The target is a copper chaperone from Bacteroidota, or possibly one domain of it. Its binding site spans strands carrying both hydrophobic and charged side chains, an acidic loop, and an aromatic tail at the C-terminus.

Target sequence: MDALPQKTVLIFKTNIKHHDDVSVVTPLLNQTHGIHQWNVATDDVDKVLRIETFQLQADEIINLINSAGYHCEEFLY

The binder is a nanobody, numbered sequentially along its chain, and it starts as: EVQLVESGGGLVQTGDSLRLSCAASGSTFRFLIQAWFRQAPGKQRELVARVFSDDFLDYADFAKVRFTISRDTAKQTVYLQMSSLRPEDTAVYYCAVRVQGRDYWGQGTQVTVSS

The two are predicted to dock like this:
């Protein structure tokens, strides 16, 4: 059993496209316990959201982003 | 279309270091992800390390201490520096990139670590 939690990186396809979209999700993501860092590649065709977390699961992020009115699905690489 | 050329593999001894290179040929590309994967005989392909367009690095647990991913954007080349190699690192190492929603894979380079 590891004594320390392991950091995981989750990535998602989204429709977070414009500056205004990023402005909507920014406070939501910044205030969420368990998100260490995040980034949205709005210039990518899939608007990929990257979440660095120690404990959150993909479905928790999907629910969070969906609650803000945006599409979010796990991207497996 | 992106073509990837891996180089730097070979036969080495336990404790050795090795540097893999992966050069993308063709036009200048903006990569969302550049990555190294590996596949040992009888095992599934697994992520070793990846770098994102914003320079974020993500390593598999087994690679965190002994391997370093880096890149030279001007050369469109990504590297994997491997140190303190062990027999369990024996695998085919694959370069992969994601560009404009599409994934491209190299043919792989064999790394064999003898005791």
């Amino acid at each position: 059993m590891d004594a320390l939690p392991q950091k995981t990186v989750l990535i998602f396809k989204t429709n977070i496209k414009h500056h205004d979209d990023v402005s909507v999700v920014t406070p939501l993501l910044n205030q969420t316990h368990g998100i260490h860092q995040w980034n949205v590649a709005t210039d990518d065709v899939d608007k990929v959201l990257r979440i660095e977390t120690f404990q959150l699961q993909a479905d928790e992020i999907i629910n969070l982003i969906n609650s803000a009115g945006y599409h979010c699905e796990e991207f497996l690489y | 279309e992106v073509q990837l050329v891996e180089s730097g593999g070979g036969l080495v001894q336990t404790g050795d270091s090795l540097r893999l290179s992966c050069a993308a040929s063709g036009s200048t590309f903006r990569f969302l992800i550049q990555a190294w994967f590996r596949q040992a005989p009888g095992k599934q392909r697994e992520l070793v390390a990846r770098v994102f367009s914003d320079d974020f690095l993500d390593y598999a647990d087994f690679a965190k201490v002994r391997f370093t991913i880096s890149r030279d954007t001007a050369k469109q080349t990504v590297y994997l520096q491997m140190s303190s190699l062990r027999p369990e690192d024996t695998a085919v190492y694959y370069c992969a990139v994601r560009v404009q929603g599409r994934d491209y894979w190299g043919q792989g380079t064999q790394v064999t670590v003898s005791s």

All structures here are computed, and the effect of each edit is inferred from a prediction of the interface, with nothing measured. Each round edits the best design so far, called the working design.

Problem: The binder's F56, in CDR2, rests on the target's V9, R50 and E52. What does F56→L do?

Solution: The variant is predicted to bind better and becomes the working design. Leucine keeps all three contacts. The binder's F52 now also reaches target V9, its R50 hydrogen-bonds to that residue's backbone, and its R98 pairs with target D44. A smaller side chain may let the nanobody settle closer.

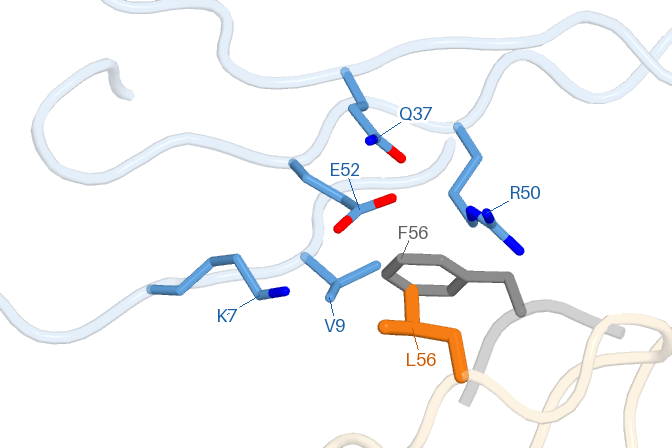
F56→L near target K7, V9, Q37, R50 and E52, with the old side chain gray, the new one orange and target residues blue. Dashes in these pictures mark polar contacts in a single prediction; the text goes by what most predictions agree on, which may be fewer bonds.

Problem: The binder's F52, in CDR2, lies against target V9, I11 and R50, while its Y104, in CDR3, has no steady contact. How do F52→D and Y104→R fare together?

Solution: Predicted binding is far worse, and no reliable pose emerges. A charge against valine and isoleucine is the likely trouble, though the two edits cannot be separated.

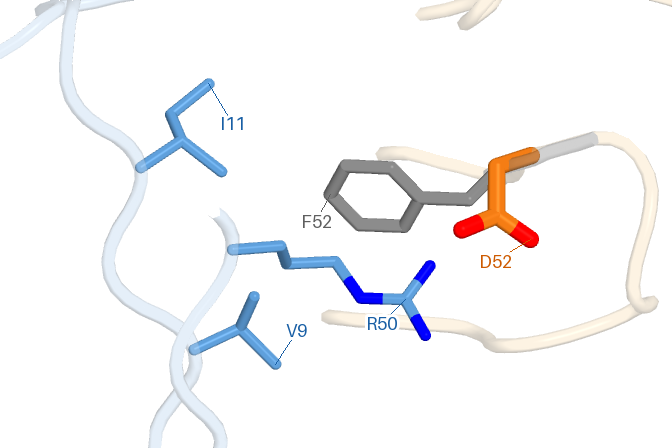
F52→D laid onto the earlier pose, beside target V9, I11 and R50.

Problem: What if F52→N, at that same spot, is paired with V97→A in CDR3, where the binder's backbone hydrogen-bonds to target Y77?

Solution: This pair is also predicted to bind far worse, with no dependable placement. Asparagine is neutral but small and polar, so it probably cannot replace the ring, though V97→A may contribute.

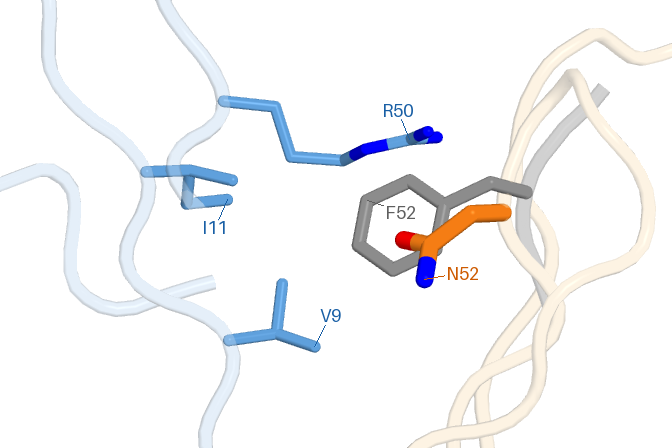
F52→N laid onto the earlier pose, beside target V9, I11 and R50.

Problem: What does F52→M do alone, putting a flexible hydrophobic chain where the ring meets target V9, I11 and R50?

Solution: Again the prediction is far worse binding, and the pose is uncertain. Hydrophobicity alone seems insufficient. A broad, flat ring may be needed to cover the two aliphatic residues and lie along the target's arginine.

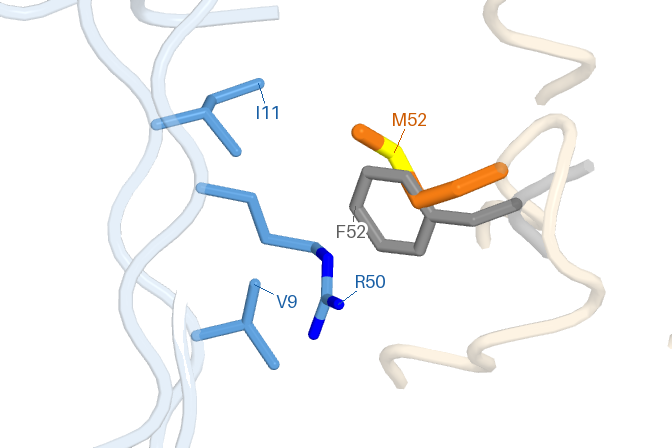
F52→M beside target V9, I11 and R50.

Problem: The binder's own R50, in CDR2, hydrogen-bonds to the target backbone at V9 and Y77. What follows from R50→Y?

Solution: The variant is expected to bind far worse and finds no convincing pose. Arginine offers several hydrogen-bond donors on a long, flexible arm, which a rigid tyrosine probably cannot mimic.

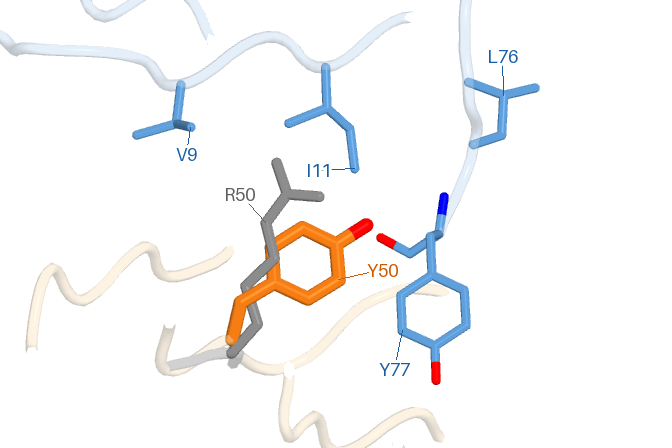
R50→Y laid onto the earlier pose, near target V9, I11, L76 and Y77.

Problem: In the binder's CDR1, F31 has no steady target contact and I33 leans on target Y77. What comes of F31→P with I33→F?

Solution: Predicted binding improves, and both edits carry forward. P31 makes no steady contact either, while F33 stays on Y77, which now also meets the binder's W105 and hydrogen-bonds to its D103. The binder's R50 gains target I11 but loses its bond to V9, and binder L32 and V97 lose their links to target D44 and Y77, respectively. Aromatic packing may help, or proline may stiffen the loop; neither edit is tested alone.

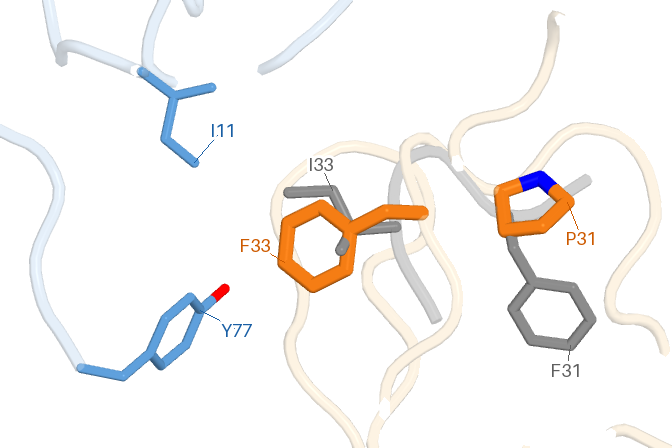
I33→F and F31→P, with target I11 and Y77.

Problem: The binder's L56 touches target V9, R50 and E52, and its D103, in CDR3, lies against and hydrogen-bonds to target Y77. What about L56→V with D103→I?

Solution: The pair is predicted to bind better and enters the working design. V56 keeps target R50 and E52 but leaves V9, and I103 packs on Y77 without the hydrogen bond. The binder's R50 and K64 gain bonds to the target backbone at L76 and K7, respectively, while its R98 loses target D44 and nears the like-charged K13. A nonpolar neighbor may suit the tyrosine ring, but the credit could belong to either edit.

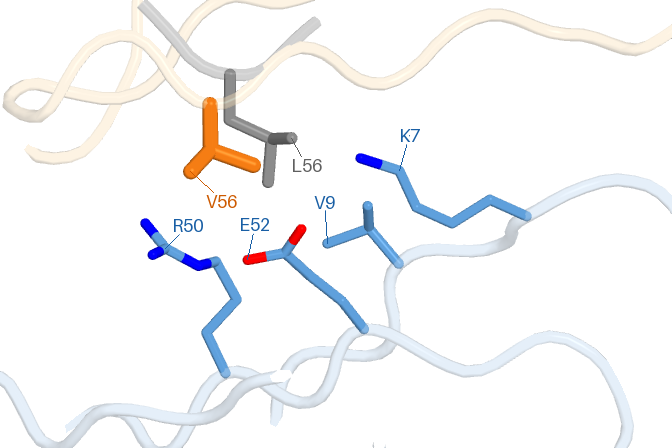
L56→V near target K7, V9, R50 and E52.

Problem: The binder's R50 now hydrogen-bonds to the backbone of target L76. How does R50→K compare?

Solution: Lysine is predicted to bind worse, so arginine stays. The L76 bond survives, but the binder's R30 loses its salt bridge to target D43, and its K64 loses the bond to K7. Arginine's broader head may steady the pose in a way that charge alone does not.

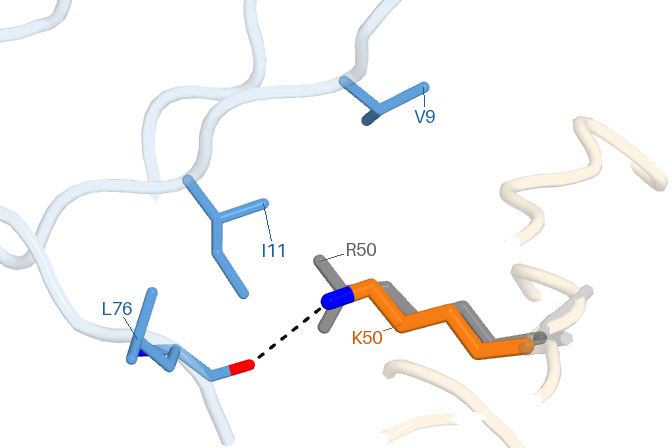
R50→K near target V9, I11 and L76.

Problem: The binder's R30, in CDR1, pairs with target D43. Its R98, in CDR3, pairs with target D46, rests on F75, bonds to the Y77 backbone and sits near K13. What happens with R30→N and R98→G?

Solution: The result is far worse predicted binding, with no trustworthy pose. Removing both salt-bridging side chains probably unmoors the nanobody from the acidic loop, although each edit's share is unknown.

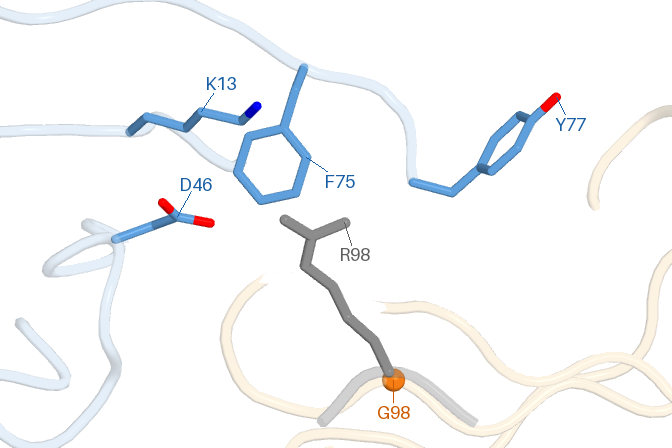
R98→G laid onto the earlier pose, near target K13, D46, F75 and Y77.

Problem: The binder's V56 touches target R50 and E52, and its R98 spans target D46, F75 and Y77. What is the effect of V56→F with R98→Y?

Solution: This variant is predicted to bind far worse. Y98 keeps F75 and hydrogen-bonds to D46, but the salt bridge and the Y77 backbone bond are gone. F56 reaches target V9 and binder F33 gains F75, while the binder's F52, R50 and K64 lose target V9, L76 and Q6, respectively. Both the missing charge and the added bulk could be responsible.

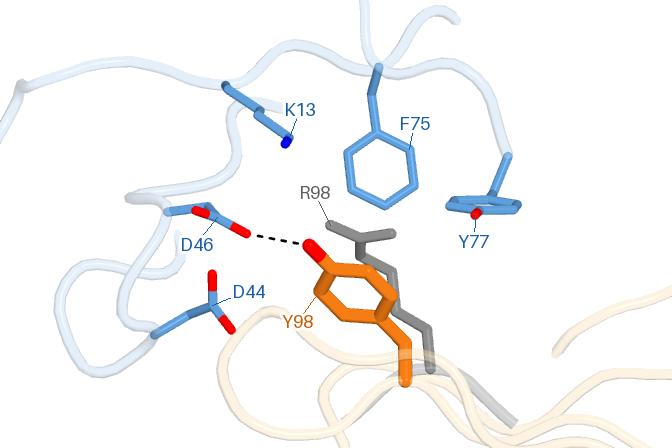
R98→Y near target K13, D44, D46, F75 and Y77.

Problem: The binder's D58, in CDR2, sits against target V9. What does D58→E do?

Solution: Despite the unchanged charge, predicted binding is far worse. Glutamate still touches V9, and the binder's Q100 loses contact with target D44. These contacts do not explain so large a drop.

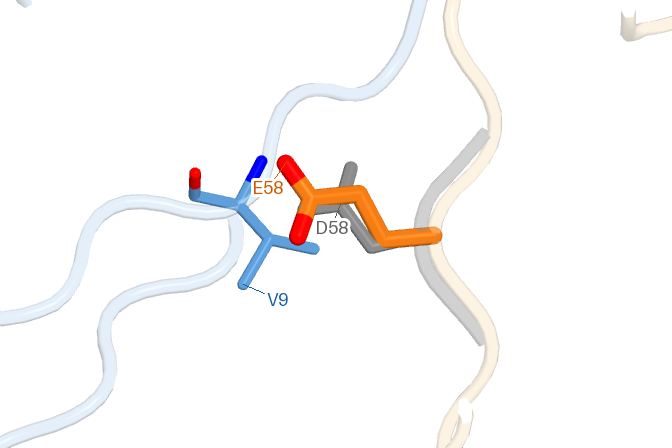
D58→E beside target V9.

Problem: And if the same aspartate on target V9 undergoes D58→T?

Solution: Threonine, too, is expected to bind far worse. It only grazes V9. The binder's R98 gains a salt bridge to target D44, but its R30, F33 and R50 lose their links to target D43, Y77 and L76, respectively. Taken with glutamate, this suggests that aspartate's particular length and charge help set the pose.

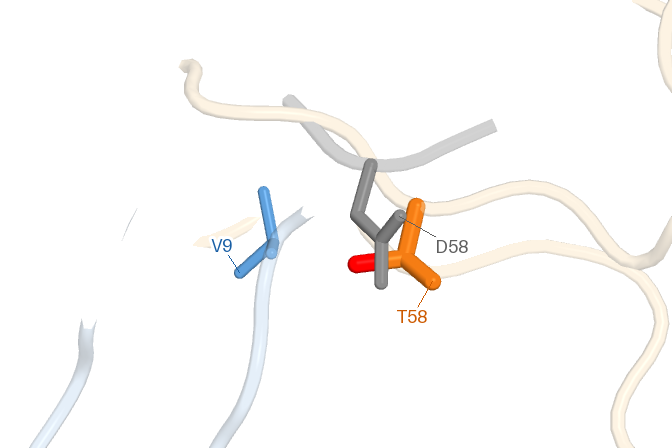
D58→T beside target V9.

Problem: The binder's D54, in CDR2, forms a salt bridge with the target's R50. What comes of D54→W?

Solution: The prediction is for far worse binding. Tryptophan can stack on arginine, but here it hardly reaches it, so the lost charge pair is the likely cause.

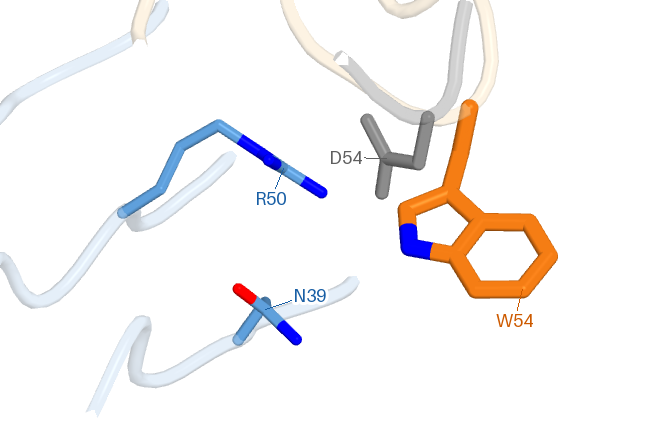
D54→W near target N39 and R50.

Problem: With the binder's R30 paired to target D43, and its R98 engaging target D46, F75 and Y77, how do R30→F and R98→E fare?

Solution: They are predicted to bind far worse, leaving no settled pose. Glutamate might complement target K13, but it would also face D46, and phenylalanine cannot form a salt bridge with D43. Either could undermine the fit.

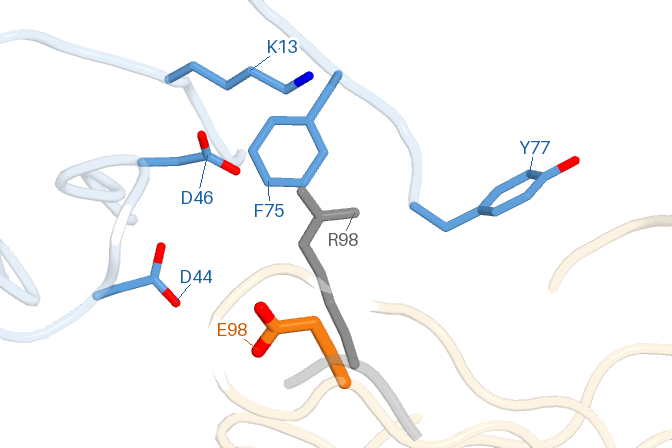
R98→E laid onto the earlier pose, near target K13, D44, D46, F75 and Y77.

Problem: The binder's G101, in CDR3, just brushes target D44, V45 and D46. What does G101→K do?

Solution: Predicted binding becomes far worse. Lysine lies on V45 without pairing with either aspartate. The binder's R98 gains target D44 and moves away from K13, but its R30 loses D43 and its R50 loses L76. Glycine may allow a loop shape or close approach that a long side chain disturbs.

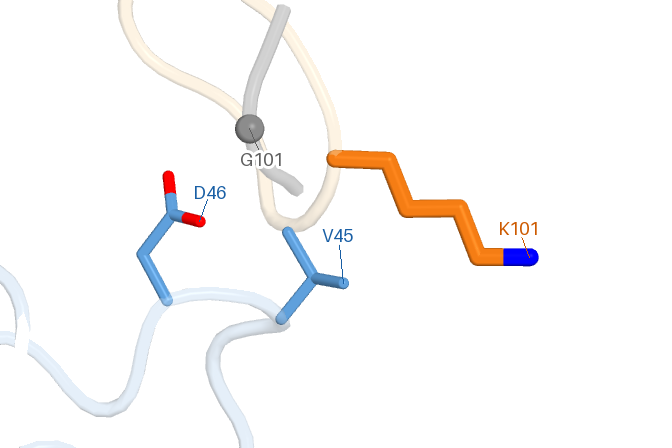
G101→K near target V45 and D46.

Problem: The binder's V56 touches target R50 and E52. Its Q100, in CDR3, rests on target D44 and hydrogen-bonds to the backbone of D43 and V45. What follows from V56→F with Q100→G?

Solution: The pair is predicted to bind worse. G100 loses those bonds and only skims V45. F56 gains target V9 as binder F52 loses it, hinting again at crowding. The binder's L32 and R98 add packing on target D44 and Y77, but its R30 and R50 lose D43 and L76. Neither edit can be singled out.

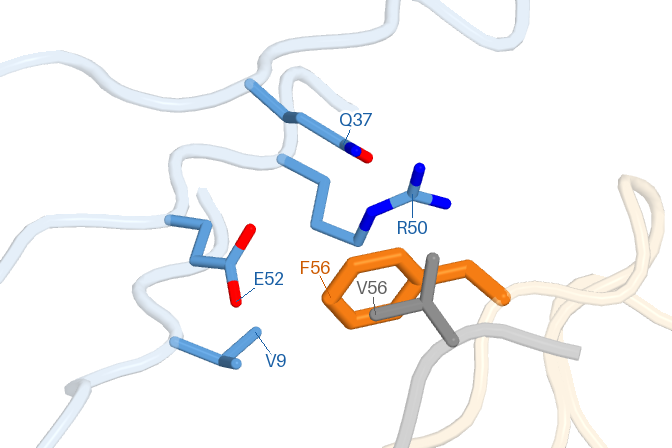
V56→F near target V9, Q37, R50 and E52.

Problem: The binder's R98 engages target D46, F75 and Y77 while sitting near K13. What does R98→I do alone?

Solution: Isoleucine is predicted to bind far worse, with no reliable pose. This isolates position 98 and suggests that arginine's salt bridge, reach and hydrogen bonding outweigh any repulsion from K13.

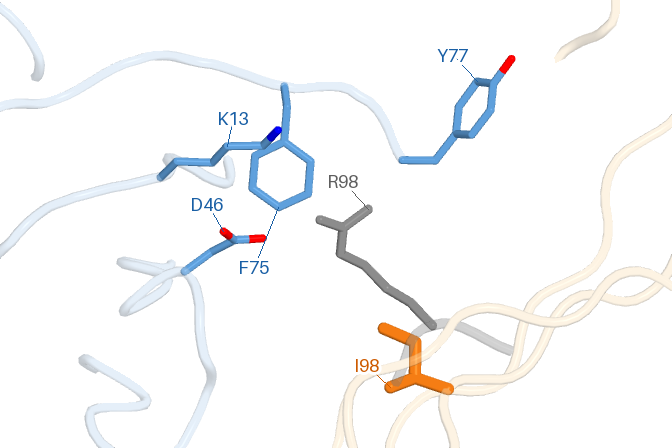
R98→I laid onto the earlier pose, near target K13, D46, F75 and Y77.

The best design overall comes from round 7 and carries F31→P, I33→F, F56→V (by way of leucine) and D103→I. It is predicted to bind far better than the start, with a confidently modelled interface: EVQLVESGGGLVQTGDSLRLSCAASGSTFRPLFQAWFRQAPGKQRELVARVFSDDVLDYADFAKVRFTISRDTAKQTVYLQMSSLRPEDTAVYYCAVRVQGRIYWGQGTQVTVSS

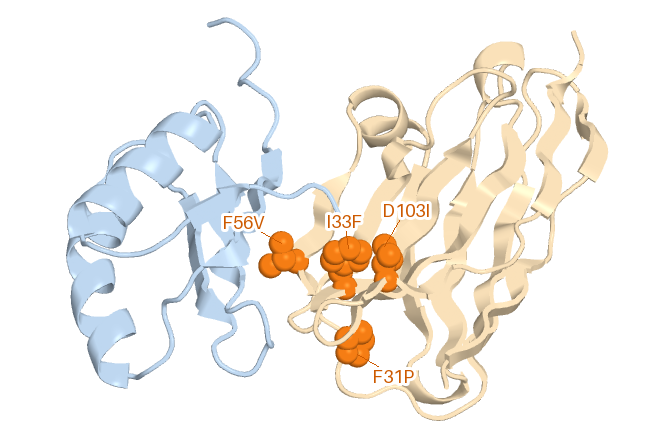
The final complex, with the target pale blue, the binder pale orange and side chains that differ from the start as orange spheres.

On the target's strands, the predictions favor a binder with an aromatic ring at 52 covering target V9, I11 and R50, an aspartate at 54 pairing with that arginine, and another aspartate at 58 beside V9. Binder position 56 appears to prefer a modest aliphatic side chain over phenylalanine.

At the target's tail, they favor surrounding Y77 with the binder's nonpolar F33, F37, I103 and W105, while its R50 bonds to the L76 backbone. The target's acidic loop is best met by arginine at binder position 98, which links D46 to the tail, and glycine at 101. The binder's R30 and Q100 also hold this loop in the model, though neither is changed alone.

The predictions argue against replacing the binder's F52, D54 or R98, adding bulk at 101, or assuming that a swap of like charges is harmless at 50 or 58.